Q: The target is a sulfotransferase domain-containing protein from a Verrucomicrobiota bacterium.

Target sequence: MTKRICYIHIGPHKTGTSSIQWFLKENRAELLKYGYFVPESEAKHGAHHALGRKLCGQELRAHEQSAVANFTRALDETPSEAVIISSEALGDLFIHRNYATAFFTRIRELNLEPKLVLFPRNPPQQINSLYSSVVRRFCRSESFEAFVQEVTQRCGLRYSPLIELANAHNAELIAQPFTRKTITHGVVPEFLQLFGLDTSQFRDTDVRRNEDAGPFTVSVARPVSRLIGRNGNQLKWLQTVQCTTKLATYLEENRLADARYCGLTTALARQIERELRPDSDAFAQRVWDRPWAAIFAADIGEEFTPNDFEMCRPDESTERRLQQAIREMTVIAEQVMADPALAVKAPWNDFLGRAGWTCEGQLTETR

Starting minibinder: MEKKSMDELIAMVREALESGDEEKIEEVIQYIQEFGITEDDLDAFKSLGPKNFERLKALVLALNDPDFDEDFIEFARR

Here is the predicted structure of the unmutated complex.
Amino acid sequence: MTKRICYIHIGPHKTGTSSIQWFLKENRAELLKYGYFVPESEAKHGAHHALGRKLCGQELRAHEQSAVANFTRALDETPSEAVIISSEALGDLFIHRNYATAFFTRIRELNLEPKLVLFPRNPPQQINSLYSSVVRRFCRSESFEAFVQEVTQRCGLRYSPLIELANAHNAELIAQPFTRKTITHGVVPEFLQLFGLDTSQFRDTDVRRNEDAGPFTVSVARPVSRLIGRNGNQLKWLQTVQCTTKLATYLEENRLADARYCGLTTALARQIERELRPDSDAFAQRVWDRPWAAIFAADIGEEFTPNDFEMCRPDESTERRLQQAIREMTVIAEQVMADPALAVKAPWNDFLGRAGWTCEGQLTETR
Amino acid sequence: MEKKSMDELIAMVREALESGDEEKIEEVIQYIQEFGITEDDLDAFKSLGPKNFERLKALVLALNDPDFDEDFIEFARR
């Protein structure tokens, strides 16, 4: 008998992962009727991060320690033709060969045949969405152009290494493009198409889980993060949550409308596309037997007008509001950073540092 | 882990948040993940005082909202 197929949705970030995970969580019973078992997650929002991390050999928090045992029991109790799990953290981890090897070994020990599911996105749009997301959360503070320089060197924006990884482990990689049309129509219908399923049979197929930040939010969080981070300090996980929510409350209380952030010029978008094109074309040839430009034609044709306040100075009224928000948020962020009660550290090894992410070659400490 | 009365839960949360002890904070995280805290339950925690109430709200949000996924936040810093 063939092994039960395990579809592993690995992201990447900024491709509607939370909408997919919410959908999977809310439709577990109905999906099972069609032969697709979605196990419960230790995360309330449905991502299988703990299971994925443990299968890769990482440490877990105390409440997550039973993730593999729970999964194993659920597999034994629940007959199905296939299994679906989702964690965009796996896309990050699989850049490291040891984590990928552990994961595929352990999945097969569970009598599962792994198939990777990926939603590749045209790089400029993905980088822009990622930048606003990490800056609004006080996690990064560099200029947009500096961010572009750094992340285009990371393997996480290159997709052909994931094909090579999948091939090395005799696993299929299924790619569904995340395009402008995907954003308009929703990612869940396109996810369901991979399985030949119709959205009419399911709930919550159009739930939106995230909204992009705007230029005002970015232009407050960025300088605040620069100030509190001058000595190399960074907010921890829960401190980040406090600062992010207090900024959101500040904007709401002051009735500050904020457009969607854009740090791209059209010229910069084309430069990013040219830089990553060898990888993008290699990937598209392997998974679709078509050029990347044919799949992402609408995204590549998009023109951009930046609204980042370091690039396009705001009017004097907006500048005054910006400076006041920066002053008030700096006080709040300093208070939050000084609060030890929320300085909780991640328990897993930090192999995901920037130095370990270059695509020119594996950057590992070989000692 | 056993479900606690509201008075016991408030006492456990107060001790964790006032001490900043990682093990006690992990215990609160474990409780929230196993049994949850609803918005109606949050009103009962106002007795912690405003500082501790803000800390608890951040913790509950971090555990329930995918926008604040610890995995994403740790990725974002790198």

A: All structures and binding changes here are computed, and none has been checked by experiment.

Q: Round one pairs the binder swaps E26I and F68I. E26 forms a salt bridge with target R61, while loop residue F68 rests against target V241, T244 and T245. What happens?

A: Predicted binding is much weaker, so the starting design remains the baseline. I26 loses the bridge, and I68 keeps V241 but leaves the threonines. Either loss could be responsible.

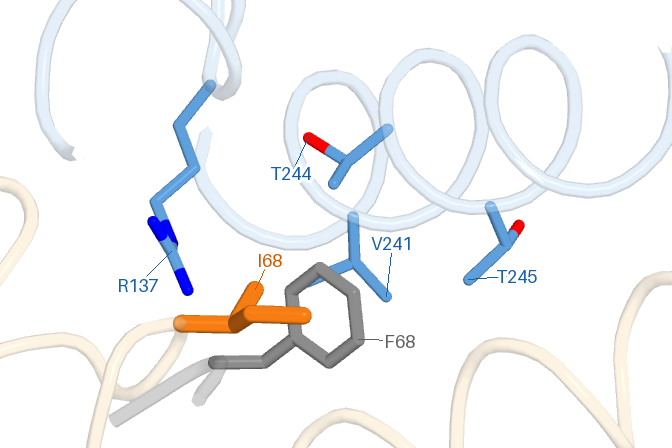
F68I beside target R137, V241, T244 and T245, with the old side chain gray, the new one orange and target residues blue. The close-ups each come from a single predicted structure, whose polar contacts are dashed; the discussion ignores those that don't recur across predictions.

Q: What about E70V? In binder helix 5, E70 bridges to target R61 and lies against W237 and W348.

A: The modelled interface deteriorates, and the swap is dropped. Valine keeps the tryptophans and adds target A346, but cannot pair with R61. Binder E26 loses its bridge too, so charge pairing probably matters here.

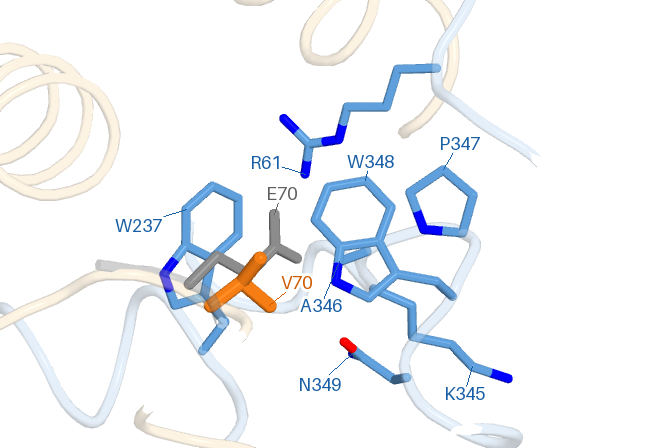
E70V with target R61, W237, A346 and W348.

Q: Next is L59I, in helix 4, where the leucine touches target L238.

A: This is predicted to stabilize the complex and joins the baseline. I59 meets target L342 instead, while binder E22 gains a hydrogen bond to the target's K345 backbone. The differently branched side chain may fit this hydrophobic patch better.

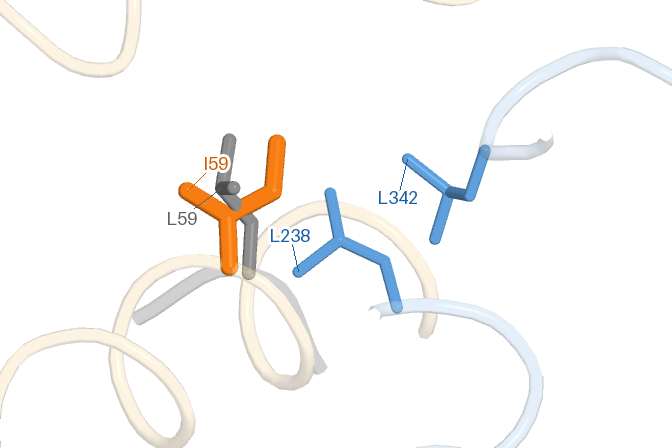
L59I with target L238 and L342.

Q: And Q33L? This helix 2 glutamine touches target H63, hydrogen-bonds to the E42 backbone and has a backbone bond with K44.

A: Predicted binding is weaker, so Q33 stays. Leucine gives up the E42 bond and leans on K44 and H63. A bulky hydrophobic group may be ill suited to these polar surroundings.

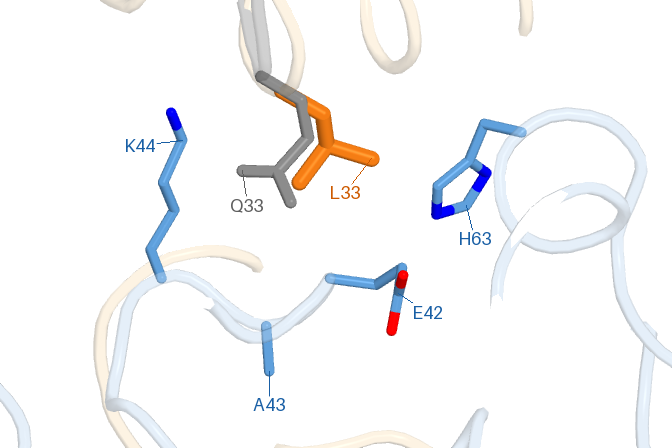
Q33L with target E42, K44 and H63.

Q: L61D puts a charge in helix 4, where leucine contacts target V241 and T245. How does that fare?

A: Predicted binding is essentially unchanged, and the swap is not kept. Aspartate only grazes those residues, suggesting that the leucine's packing contributes little.

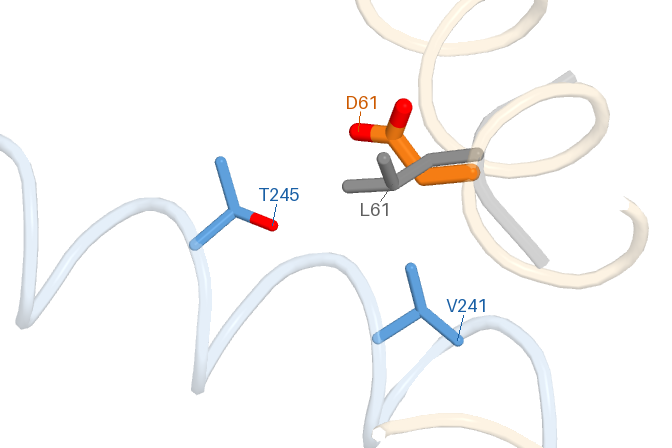
L61D with target V241 and T245.

Q: What does D69Y do? This loop aspartate hydrogen-bonds to target H45 and H49, but sits near the like-charged E88.

A: It is predicted to impair binding and is discarded. Tyrosine lies against H49 and bonds to target R53 and E64. Apparently neither this nor removing the repulsion makes up for the lost histidine bonds.

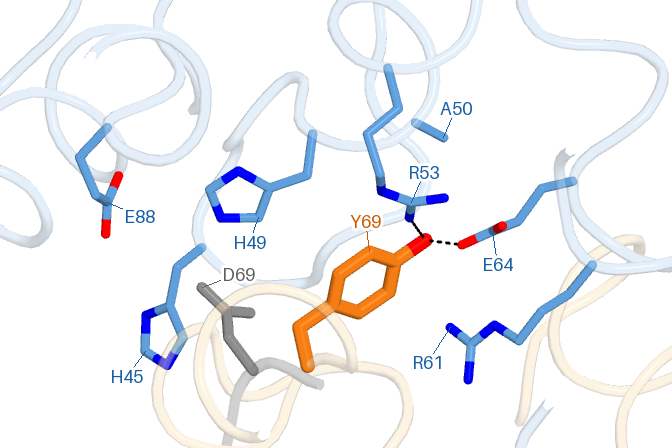
D69Y with target H45, H49, R53, E64 and E88.

Q: Now I29A with L63V. Binder I29, in helix 2, brushes target H63; binder L63, in helix 4, brushes target K44, H63 and W237.

A: The modelled interface deteriorates sharply, and neither is kept. The smaller residues make no lasting target contact. Such light contacts hardly explain so large a change, though one or both original side chains may also support the binder's fold.

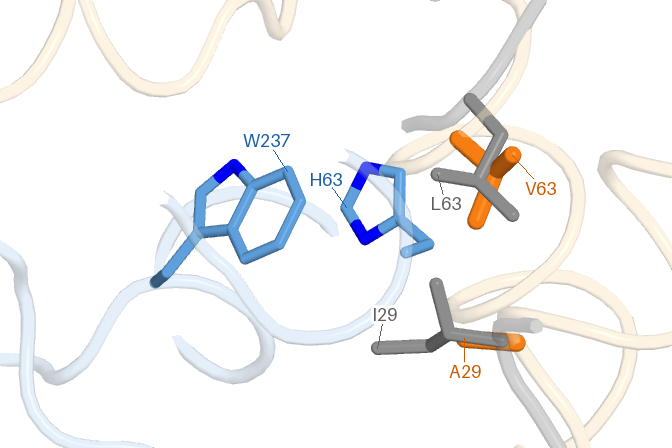
I29A and L63V with target H63 and W237.

Q: How about D71L? In helix 5, D71 touches target H49 and A89 and forms a salt bridge with R53.

A: The swap is predicted to destabilize the complex, so D71 stays. Leucine keeps those neighbors and adds target W348, but likely leaves R53 short of a charged partner.

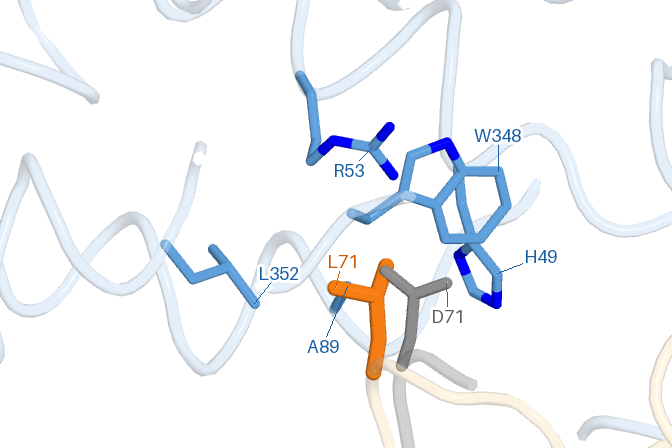
D71L with target H49, R53, A89 and W348.

Q: Q33S revisits the glutamine that contacts target E42, K44 and H63. What follows?

A: Predicted binding is stronger, and S33 joins I59 in the baseline. Serine retains H63 and the backbone bond with K44, while binder R78 gains a backbone bond with target R140. Both serine and leucine lose the E42 bond, so it seems dispensable; being small and polar may be what helps.

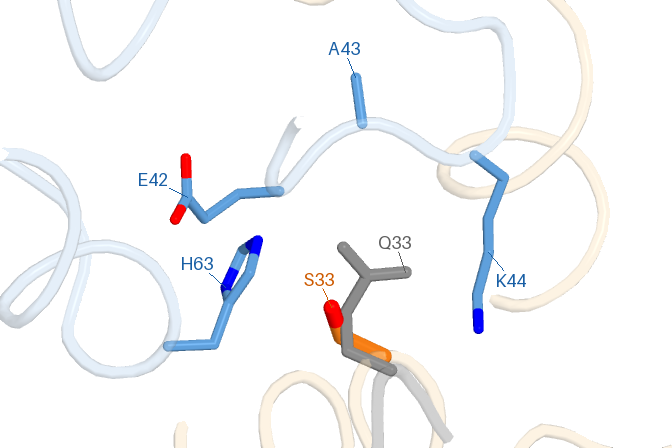
Q33S with target E42, K44 and H63.

Q: Next come Q30T and A62W. Binder Q30, in helix 2, rests on target H63, and binder A62, in helix 4, on target W237.

A: Together they are predicted to impair binding severely and are set aside. T30 hardly reaches the target. W62 contacts target R61 and L238 in place of W237, and binder F68 loses its backbone bond with W237. Crowding is plausible, though the threonine may share the blame.

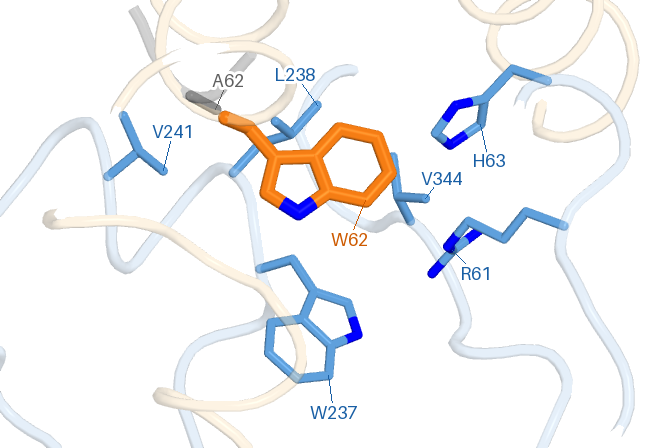
A62W with target R61, H63, W237 and L238.

Q: What of G20A with I29M? Loop residue G20 skims target P340 and A341, and I29 skims target H63 and L238.

A: The modelled interface improves, and both enter the baseline. A20 settles against P340 and A341, while M29 reaches H63, W237 and L238. An added methyl and a longer, flexible chain probably fill gaps, but their contributions cannot be separated.

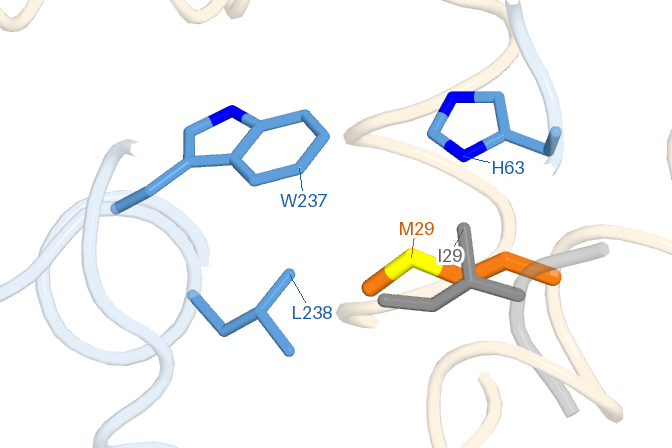
I29M with target H63, W237 and L238.

Q: And E54Q with E74Y? In helix 4, E54 bridges to target K246 and has a backbone bond with Q242. In helix 5, E74 touches target A346 and W348.

A: Predicted binding weakens, leaving the baseline as it is. Q54 keeps the backbone bond but loses the bridge. Y74 trades A346 for target N349, L352 and G353. The lost charge pair may outweigh that broader contact, or the tyrosine may itself fit poorly.

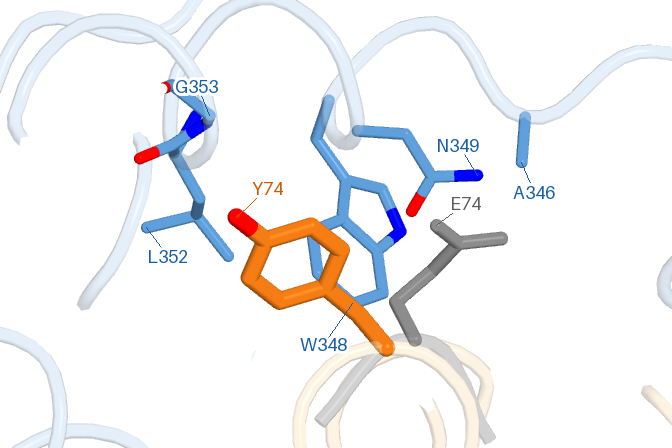
E74Y with target A346, W348, N349, L352 and G353.

Q: Now D65E and E70K. Loop residue D65 grazes target H45; E70 pairs with target R61 and contacts W237, A346 and W348.

A: The pair is predicted to destabilize the complex and is dropped. E65 still only grazes H45. K70 bonds to target H63 and bridges to E64, but loses R61 and sits near the positive R53. Alongside E70V, this suggests position 70 prefers an acid, although D65E is not tested alone.

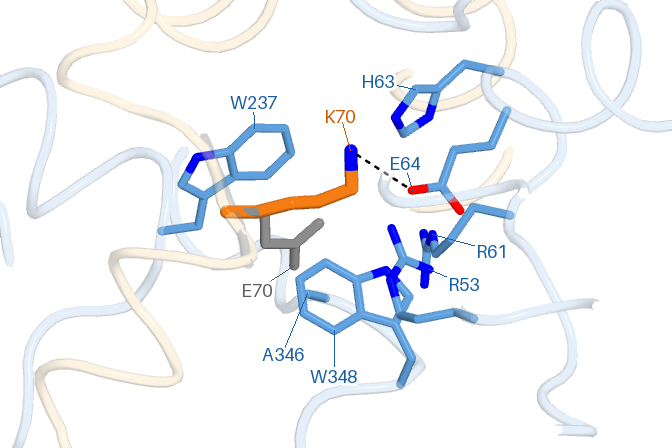
E70K with target R53, R61, H63 and E64.

Q: What about A58G with F75H? A58, in helix 4, touches target V241, and F75, in helix 5, lies against target H13, D92 and L130.

A: The modelled interface is about as good as before, and the baseline stands. G58 makes only faint contact, and H75 retains just D92. The contacts do not explain why so little changes.

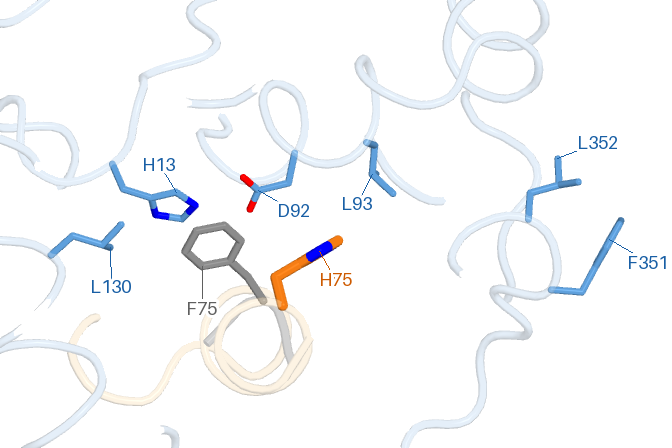
F75H with target H13, D92 and L130.

Q: Take R55E with F68W. In helix 4, R55 bridges to target D339 and touches A341 and L342. F68 rests on target V241 and T244.

A: Predicted binding is far weaker, so neither is carried forward. E55 puts a negative charge beside D339, a likely penalty even though binder K51 picks up the bridge. W68 adds target R137, but binder D69 and R77 lose hydrogen bonds, so its bulk may also be disruptive.

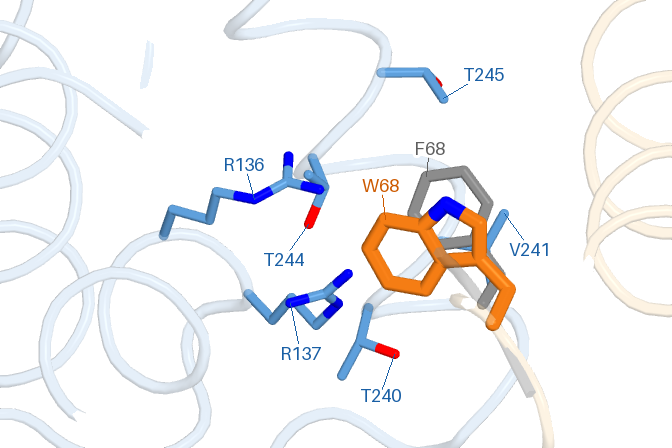
F68W with target R137, V241 and T244.

Q: And A20F with E54T? A20 sits against target P340 and A341, while E54 bonds with target Q242 and K246.

A: They are predicted to destabilize the complex greatly and are discarded. F20 keeps the same neighbors, T54 loses steady contact, and the binder shifts, with its E22 and I25 losing their hold on the target. An oversized ring, the missing salt bridge or both could be the cause.

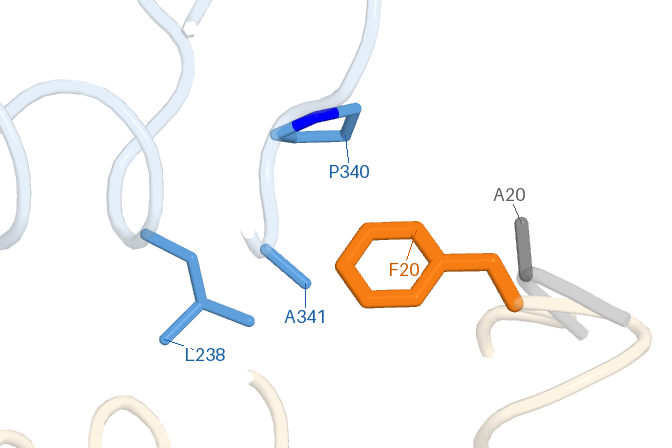
A20F with target L238, P340 and A341.

Q: Which design comes out best overall?

A: The one carrying G20A, I29M, Q33S and L59I. Its predicted binding is much stronger than the starting design's, and its interface is modelled with confidence.

Final sequence: MEKKSMDELIAMVREALESADEEKIEEVMQYISEFGITEDDLDAFKSLGPKNFERLKAIVLALNDPDFDEDFIEFARR

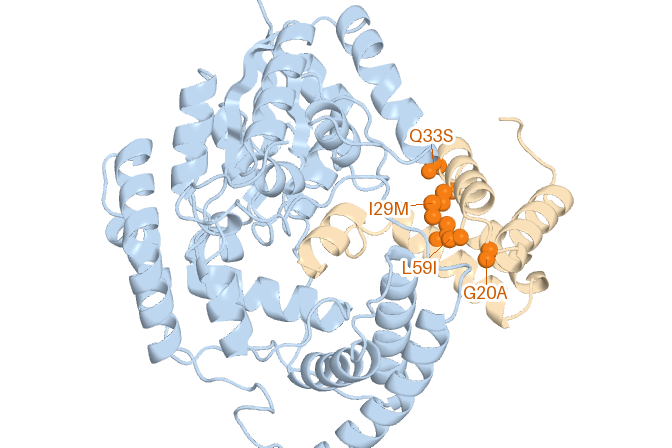
The whole final complex, with the target pale blue, the binder pale orange and side chains that differ from the start as orange spheres.

Q: So what does this target want from a binder?

A: The predictions favor keeping the polar network: binder E70 with target R61, binder D71 with target R53, and binder D69 with target H45 and H49. They also lean toward retaining binder E26, E54 and R55, which pair with target R61, K246 and D339, though these change only in paired swaps.

For packing, they favor isoleucine at binder position 59 near target L238 and L342, and methionine at 29 together with alanine at 20. Serine is preferred at 33. With less certainty, binder A62 and F68 look worth keeping beside target W237 and V241. Binder F72, I73, A76 and R77 also make close contacts but are untested, while positions 58, 61 and 75 appear tolerant.

The predictions argue against trading the acids at 69 to 71 for hydrophobic or aromatic residues, and against leucine at 33. Paired swaps also caution against reversing salt-bridge charges, placing large rings at 20 or 62, and shrinking 29 and 63 together.